# Tuning a nanobody against a VVA0879 family protein

A tryptophan sits in a loop of this VVA0879 family protein from Actinomycetes, beside an aspartate and just ahead of a leucine and a phenylalanine. That stretch belongs to the site considered here for a nanobody binder.

Target sequence: MTATTEPRTLTQAELIVEATDRFGADPLKWAFLCPSCGDIATGQDFREALAANPRKHRSGADLTASDIVGQECIGRTLGALLKGQGKYAGRGCDWAAYGLFAGPWTITLPEGRTMHAFPLAPAA

Starting nanobody: QVQLQESGGGLVQAGGSLRLSCAASGNTSNIYAMGWYRQAPGKEREFVAGISYRGPRYADSVKGRFTISRDNAKNTVYLQMNSLKPEDTAVYYCAAEEVDYGDLYWGQGTQVTVSS

The predicted pose of the binder on its target:
């Protein structure tokens, strides 16, 4: 078994198969592990966090849970990016797979582009 | 937007030290975190070190040898590289992460060559 934070390269189809096999068919239940702080968050967790803390894309469109689950730590929605070093005591942290801590997973999309992601969490 | 300029690269013997600098300019008010990646010939770009308000983080391969620091007043990040090895040879890229949109801005790179 590969350690949960080990680098991996998967296709999108392989990721979907692993997530479905591990967590079932409902994508809101798929859980990802933040390799920086160890927080485990689902799409449902992000929906709830965004409902309380709305965020927007650069285009002005609302950010959704599907845009960020597995791409960044939930703490970025819950206030970990606010000023005041060391004052954030909430859930999660400030890291993102597309930010300075790229990966550790690389996902190959059907059109050939790649993206980075957090690992799927272990089964409960 | 944000522009990043690296400096301090060069040729150094194994066991030696170099200090890289990266200065951010332009619209820097939303830079949340800064850091360093590197890319050796024929390899993918890899994370080296980063720093945010929660402090520094390092790739396992450089822990104990490299130290990142940030001067927030100057929007400048520094990478002190000690005990350099030939496998540290790469182009080192500065990166900056924008807080609101998660954009990652890149510098042009500075070559570090460690001779045996």
């Amino acid at each position: 078994m590969t350690a949960t934070t080990e680098p991996r390269t998967l296709t999108q189809a392989e990721l979907i198969v692993e997530a479905t096999d591990r967590f079932g068919a409902d994508p809101l239940k798929w859980a990802f592990l933040c390799p920086s702080c160890g927080d485990i968050a689902t799409g449902q967790d992000f929906r709830e966090a965004l409902a309380a803390n709305p965020r927007k894309h650069r285009s002005g469109a609302d950010l959704t849970a599907s845009d960020i689950v597995g791409q960044e730590c939930i703490g970025r929605t819950l206030g970990a990016l606010l000023k005041g070093q060391g004052k954030y005591a909430g859930r999660g942290c400030d890291w993102a797979a597309y930010g300075l801590f790229a990966g550790p997973w690389t996902i190959t999309l059907p059109e050939g582009r790649t993206m980075h992601a957090f690992p799927l969490a272990p089964a409960a | 937007q944000v522009q990043l300029q690296e400096s301090g690269g060069g040729l150094v013997q194994a066991g030696g030290s170099l200090r890289l600098s990266c200065a951010a300019s332009g619209n820097t008010s939303n830079i949340y975190a800064m850091g360093w990646y590197r890319q050796a010939p024929g390899k993918e770009r890899e994370f080296v070190a980063g720093i945010s308000y929660r402090g520094p983080r390092y790739a396992d391969s450089v822990k104990g040898r490299f130290t990142i620091s940030r001067d927030n007043a100057k929007n400048t990040v520094y990478l002190q590289m000690n005990s350099l090895k030939p496998e540290d040879t790469a182009v080192y890229y500065c990166a900056a992460e924008e807080v609101d949109y998660g954009d990652l801005y890149w510098g042009q790179g500075t070559q570090v060559t460690v001779s045996s």

All structures and outcomes were computed, with nothing measured at the bench. Numbering is sequential along each chain and follows no antibody scheme. Edited residues always belong to the binder, and each variant was built on the working design, meaning the best one up to that point.

## The CDR loops and the target's aromatic residues

The first variant was Gly35Leu/Val99Tyr/Gly102His. The starting nanobody had no reliable pose, so the old residues had no assignable contacts. If these edits were introduced, binding was predicted to weaken. The variant had no reliable pose either, which left the result unexplained.

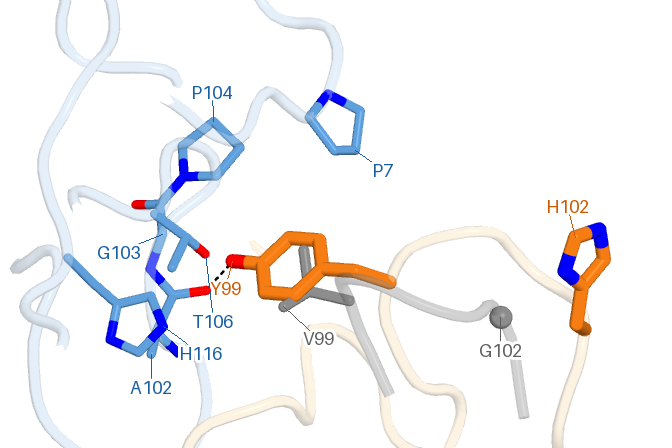
Val99Tyr/Gly102His near target Ala102, Pro104 and His116, with the old binder overlaid on the new pose (old side chains gray, new ones orange, target residues blue). Dashes in these pictures mark polar contacts in a single prediction; some don't hold up in repeat predictions, and the text doesn't count them.

Next came Ser52Trp in CDR2, where the serine likewise had no known partner. The prediction: a far better binder. A defined pose appeared, with the indole lying against target Trp95 and Phe101. A broad aromatic face probably supplied an anchor that serine could not. This became the working design.

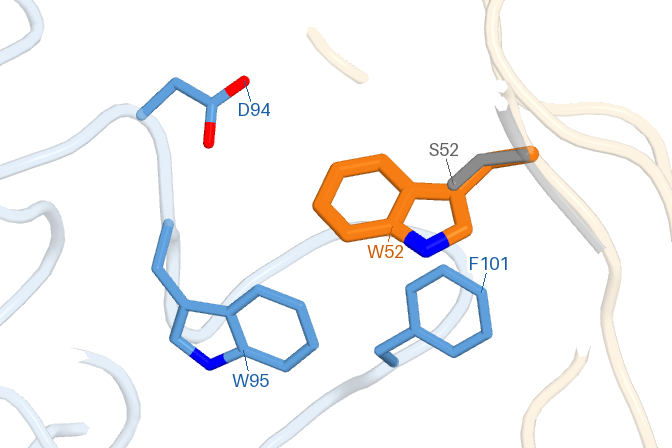
Ser52Trp with target Asp94, Trp95 and Phe101.

Gly102Leu replaced a CDR3 glycine that grazed target Tyr98 and Gly99. The short version: likely worse binding. The leucine packed against target Ile68 and Tyr98, but binder Asp103 lost its salt bridge to target Arg58, and binder Arg54 its hydrogen bond to target Ser36. Such losses may have outweighed the gains, which included a salt bridge from binder Glu97 to target Arg76.

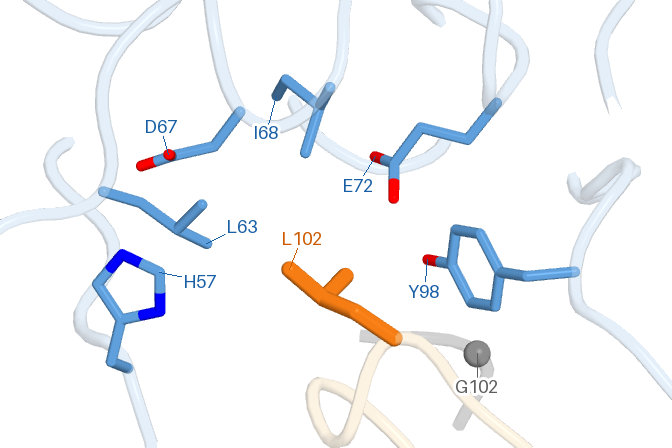
Gly102Leu with target Leu63, Ile68 and Tyr98.

Ile51Val trimmed a CDR2 residue that only brushed target Leu100 and Phe101. With valine in place, the model underperformed the working design. The same light contacts remained and two hydrogen bonds appeared elsewhere, so the contacts did not explain the drop.

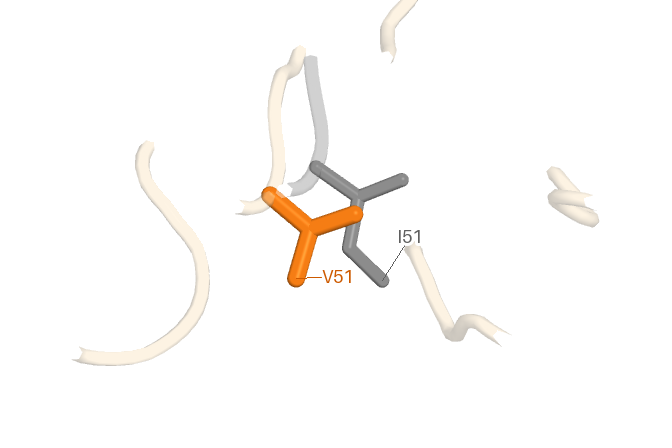
Ile51Val, with no target residue close enough to draw.

Asp100Gly removed a CDR3 side chain with no consistent target contact. If this edit was made alone, binding was expected to weaken. The glycine backbone hydrogen-bonded to target Arg76, but binder Arg54 lost its salt bridge to target Asp94, and binder Tyr32 left target Leu81. In this background, a more flexible loop may have unsettled its neighbours.

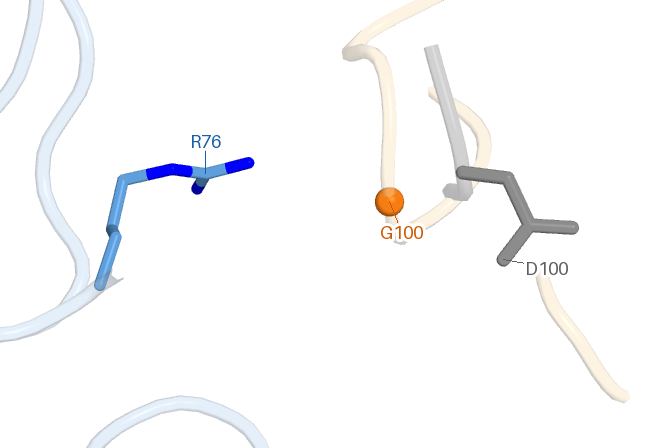
Asp100Gly with target Arg76.

Gly50Asn added a side chain where CDR2 lightly touched target Leu100 and Phe101. The computed result: a far worse binder. No dependable pose remained. There was probably little room beside those hydrophobic residues, least of all for a polar amide.

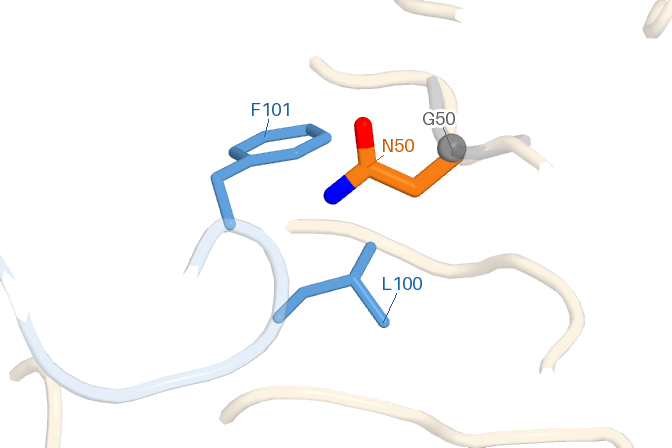
Gly50Asn overlaid on the earlier pose, with target Leu100 and Phe101.

Gly50Val/Tyr53Arg/Arg54Val changed that glycine and two more CDR2 residues. Tyr53 had rested on target Lys83 and Gly84 and hydrogen-bonded to target Asp94, while Arg54 had a hydrogen bond to target Ser36 and a salt bridge to that same aspartate. In short: likely much worse binding. The pose became uncertain. Crowding at position 50 and the lost polar contacts were both plausible causes, and could not be separated.

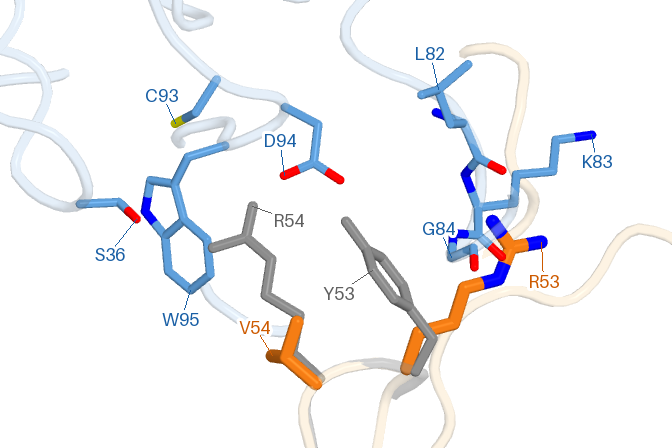
Tyr53Arg/Arg54Val overlaid on the earlier pose, with target Ser36, Lys83, Gly84 and Asp94.

## CDR3 and the target's basic loop

Asp100Gly/Gly102Leu/Tyr105Asp combined two earlier edits with a new one. Neither Asp100 nor Tyr105 had a steady partner, and Gly102 skimmed target Tyr98 and Gly99. With all three in place, the binder was predicted to outperform the working design.

The pose shifted. The Gly100 backbone hydrogen-bonded to target Arg55, Leu102 settled against target Leu63 and Ile68, and Asp105 formed a salt bridge with target Arg58. In the framework, binder Tyr37 moved its contacts from target Leu100 to Gly99. Since two of these edits had each ranked worse alone, their value apparently depended on context, though Tyr105Asp was never tested by itself. All three were carried forward.

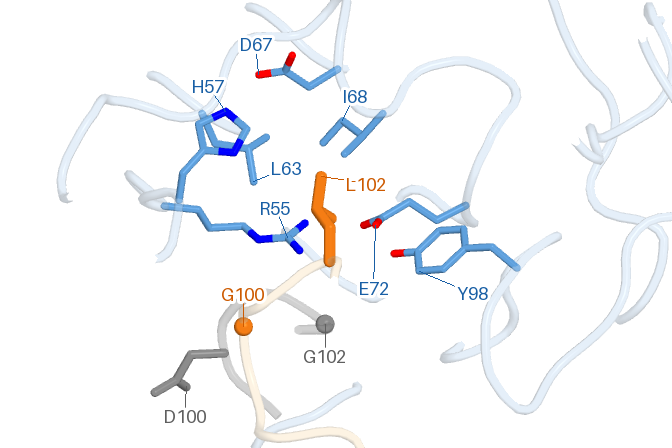
Asp100Gly/Gly102Leu with target Arg55, Leu63 and Ile68, the old binder overlaid on the new pose.

## Around target Asp94, Trp95 and Phe101

Tyr32Lys/Gly35Asn/Arg57Tyr spanned CDR1 and CDR2. Tyr32 had packed against target Leu81 and Asp94 and hydrogen-bonded to the latter, and Gly35 had grazed target Leu100. Arg57 had lain against target Trp95 and Phe101 while hydrogen-bonding to the target's Leu100 backbone. If all three were replaced, modelled binding fell sharply. No credible pose survived, probably because several close fits were disturbed together.

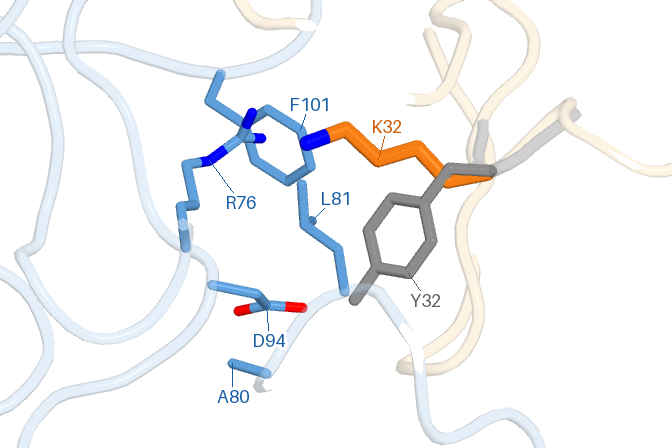
Tyr32Lys overlaid on the earlier pose, with target Leu81, Asp94 and Phe101.

Tyr32Phe removed only the hydroxyl from the ring that met target Leu81 and Asp94. The prediction: a worse binder. The ring kept its packing and also reached target Phe101, but its hydrogen bond to target Asp94 was gone. Binder Tyr53 picked up a bond to that aspartate, apparently without making up the loss.

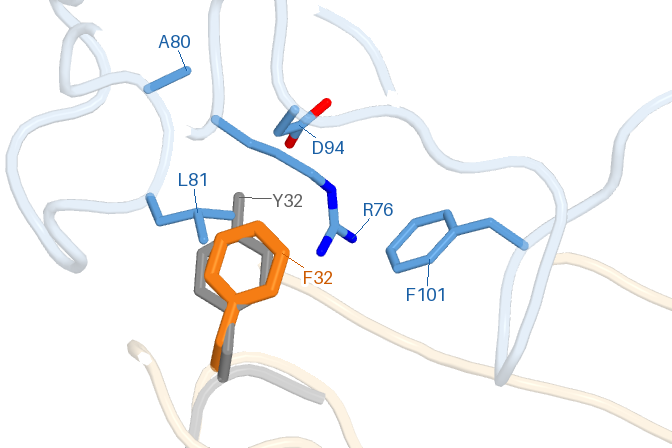
Tyr32Phe with target Leu81, Asp94 and Phe101.

Gly35Trp/Trp52Tyr/Tyr101Asp touched all three CDRs. Gly35 had sat near target Leu100, and Tyr101 against target His57 and Arg58. Trp52 had covered target Trp95 and Phe101 and now also hydrogen-bonded to target Asp94. The short version: likely far worse binding. The model gave no trustworthy pose. Added bulk at position 35, a smaller anchor and a missing CDR3 ring could each have contributed.

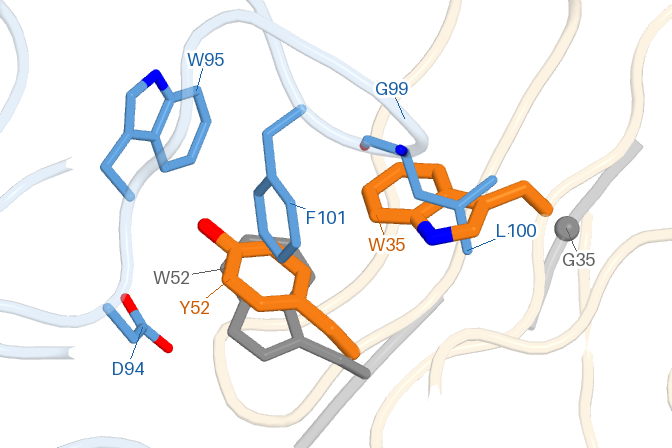
Gly35Trp/Trp52Tyr overlaid on the earlier pose, with target Trp95, Leu100 and Phe101.

Arg57Leu singled out the arginine that contacted target Trp95, Phe101 and the Leu100 backbone. With leucine there, the binder fell far below the working design in the prediction. The pose was lost, suggesting that hydrophobicity was not enough. Arginine offers reach, hydrogen-bond donors and a flat, charged group that can lie against aromatic rings.

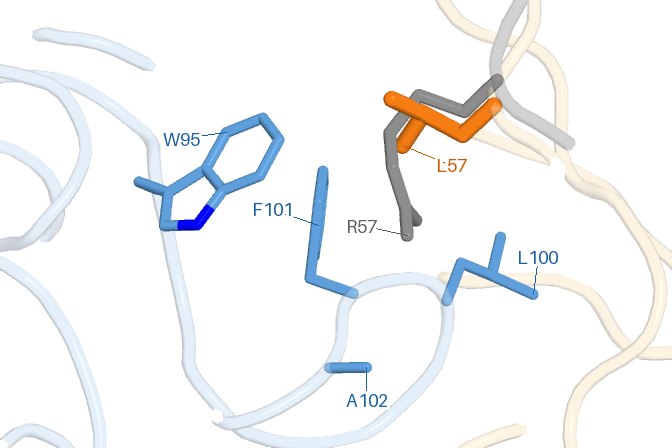
Arg57Leu with target Trp95, Leu100 and Phe101.

Gly35Tyr/Arg57Lys/Leu104Glu changed the same arginine, the glycine beside target Leu100, and a CDR3 leucine resting on target Gly99. If these edits went in, binding was expected to weaken greatly. Again no reliable pose emerged. Lysine kept the positive charge, but the other two edits prevented any verdict on whether charge alone would do.

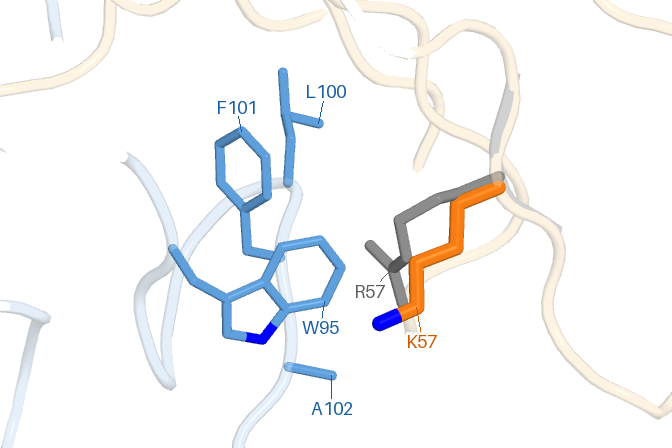
Arg57Lys overlaid on the earlier pose, with target Trp95, Leu100 and Phe101.

## The CDR1 edge and the loops behind it

Ser29Phe enlarged a CDR1 residue that had no regular target contact. The computed outcome: a better binder. The phenylalanine merely brushed target Lys83, too little to explain the gain. It joined the working design.

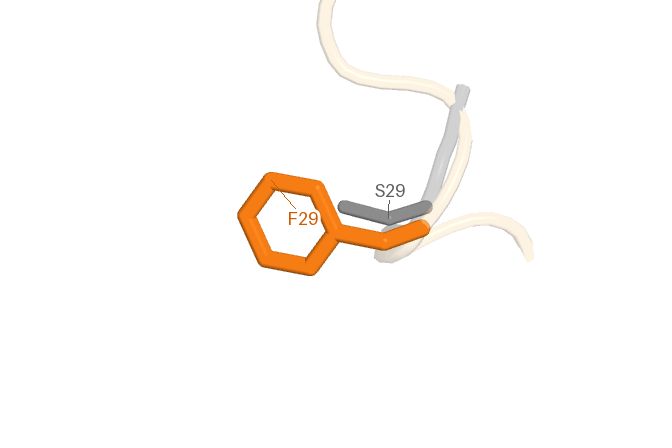
Ser29Phe, with no target residue close enough to draw.

Arg57Ser shortened the arginine, which by now hydrogen-bonded to the backbones of both target Leu100 and Phe101, besides packing on the two aromatic rings. In brief: likely much worse binding. Serine made no steady contact, presumably for lack of reach. Binder Asp103 also lost its salt bridge to target Arg58, and some new packing elsewhere did not compensate.

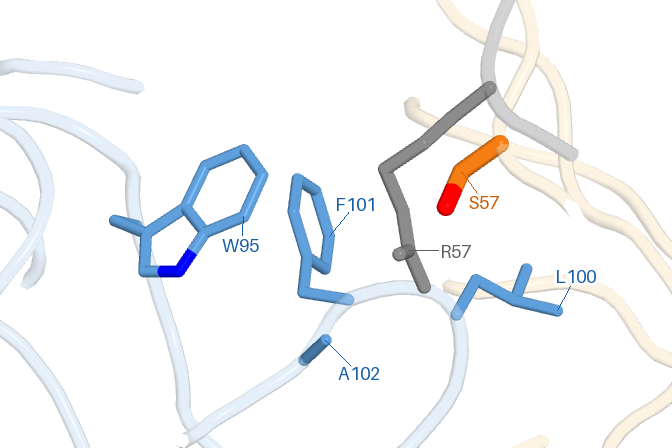
Arg57Ser with target Trp95, Leu100 and Phe101.

Gly100Asp restored the original CDR3 residue where glycine lightly touched target Arg55, Lys56 and Leu81. With aspartate back, the binder was predicted to underperform the working design. It only grazed target Lys56, forming no salt bridge, and binder Asp103 stopped packing against target Arg58. Glycine probably suited the shifted loop, although aspartate had done better before the shift.

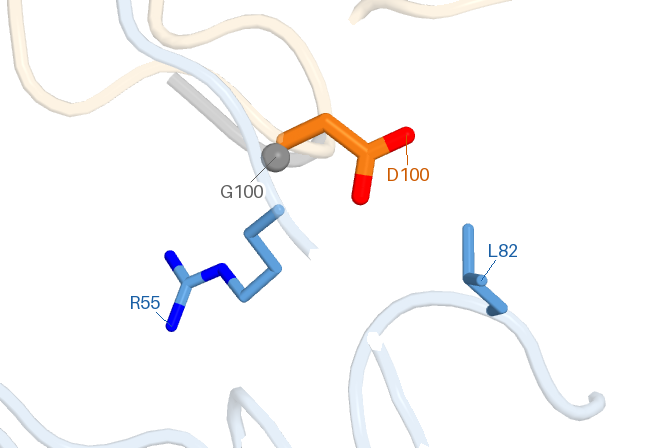
Gly100Asp with target Arg55 and Leu82.

Arg57Thr put a short, branched side chain in place of the arginine spanning target Trp95, Leu100 and Phe101. If threonine was introduced, predicted binding dropped steeply. It still touched target Trp95 and bonded to the target's Leu100 backbone, but lost both contacts with target Phe101. Binder Trp52 also lost its hydrogen bond to target Asp94. Like leucine and serine, threonine seemed unable to do all of arginine's jobs.

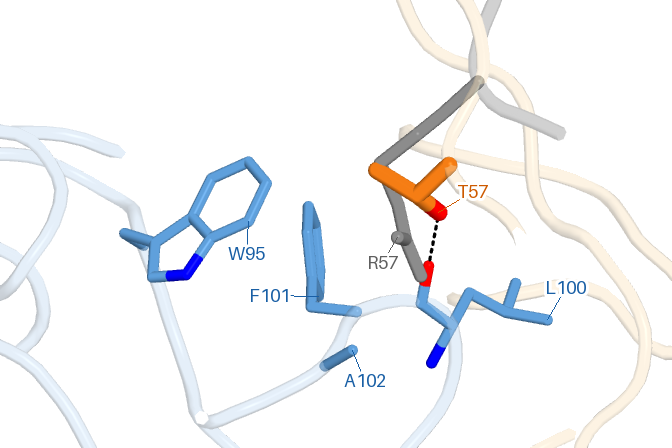
Arg57Thr with target Trp95, Leu100 and Phe101.

Trp52Tyr/Tyr53Gln/Leu104Tyr replaced the indole that met target Asp94, Trp95 and Phe101, a tyrosine now resting on target Gln85, and the leucine over target Gly99. The prediction: a far worse binder. Tyr52 engaged target Leu100 instead of the aromatic pair, Gln53 made only glancing contacts, and Tyr104 stayed on target Gly99. Binder Asp103 lost its salt bridge to target Arg58. Losing the indole was a plausible cause, but it was not isolated.

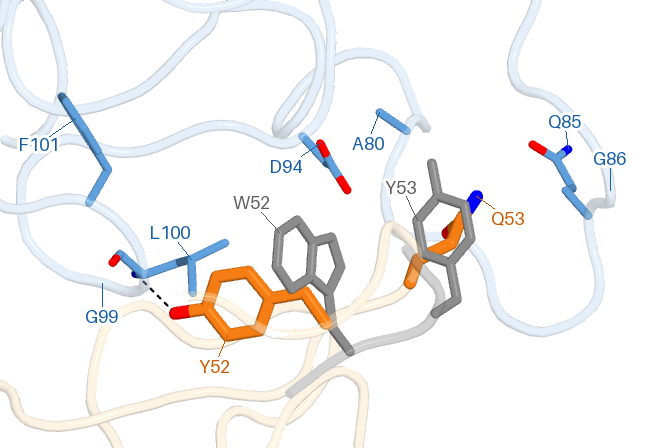
Trp52Tyr/Tyr53Gln with target Gln85, Asp94, Leu100 and Phe101.

## What this target wants from a binder

The best design overall carried Ser29Phe/Ser52Trp/Asp100Gly/Gly102Leu/Tyr105Asp. It had a confidently modelled interface and was predicted to bind far better than the start.

Final nanobody: QVQLQESGGGLVQAGGSLRLSCAASGNTFNIYAMGWYRQAPGKEREFVAGIWYRGPRYADSVKGRFTISRDNAKNTVYLQMNSLKPEDTAVYYCAAEEVGYLDLDWGQGTQVTVSS

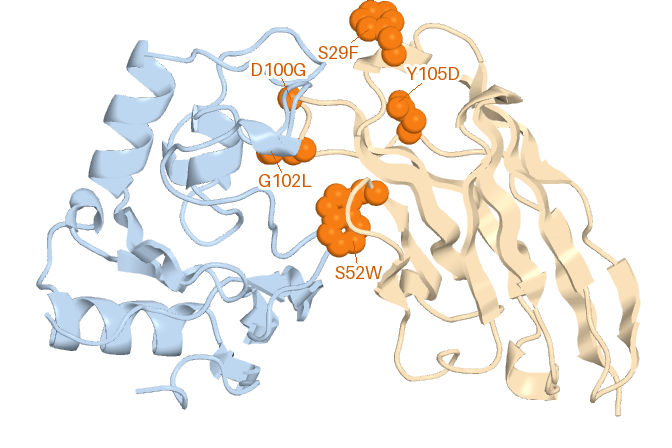
The final complex, with the target pale blue, the binder pale orange and side chains that differ from the start as orange spheres.

The predictions favored covering target Trp95 and Phe101 with binder Trp52 and Arg57: a large aromatic ring, plus a long cation that also hydrogen-bonded to the target backbone. Target Asp94 took hydrogen bonds from binder Tyr32 and Trp52 and a salt bridge from binder Arg54. Framework residues Tyr37 and Phe47 packed against target Leu100.

In CDR3, the favored design paired acids with target arginines, setting Glu97 against Arg76, and Glu98, Asp103 and Asp105 against Arg58. Binder Tyr101 lay on target His57 and Arg58, and binder Leu102 on target Leu63 and Ile68. That leucine and binder Gly100 were favored only in the combination with Asp105. Binder Phe29 and Ile51 were preferred for reasons the contacts left unclear.

The predictions argued against replacing binder Arg57, removing the Tyr32 hydroxyl or adding a side chain at Gly50. Variants that enlarged binder Gly35 or shrank Trp52 also fared poorly, though always alongside other edits.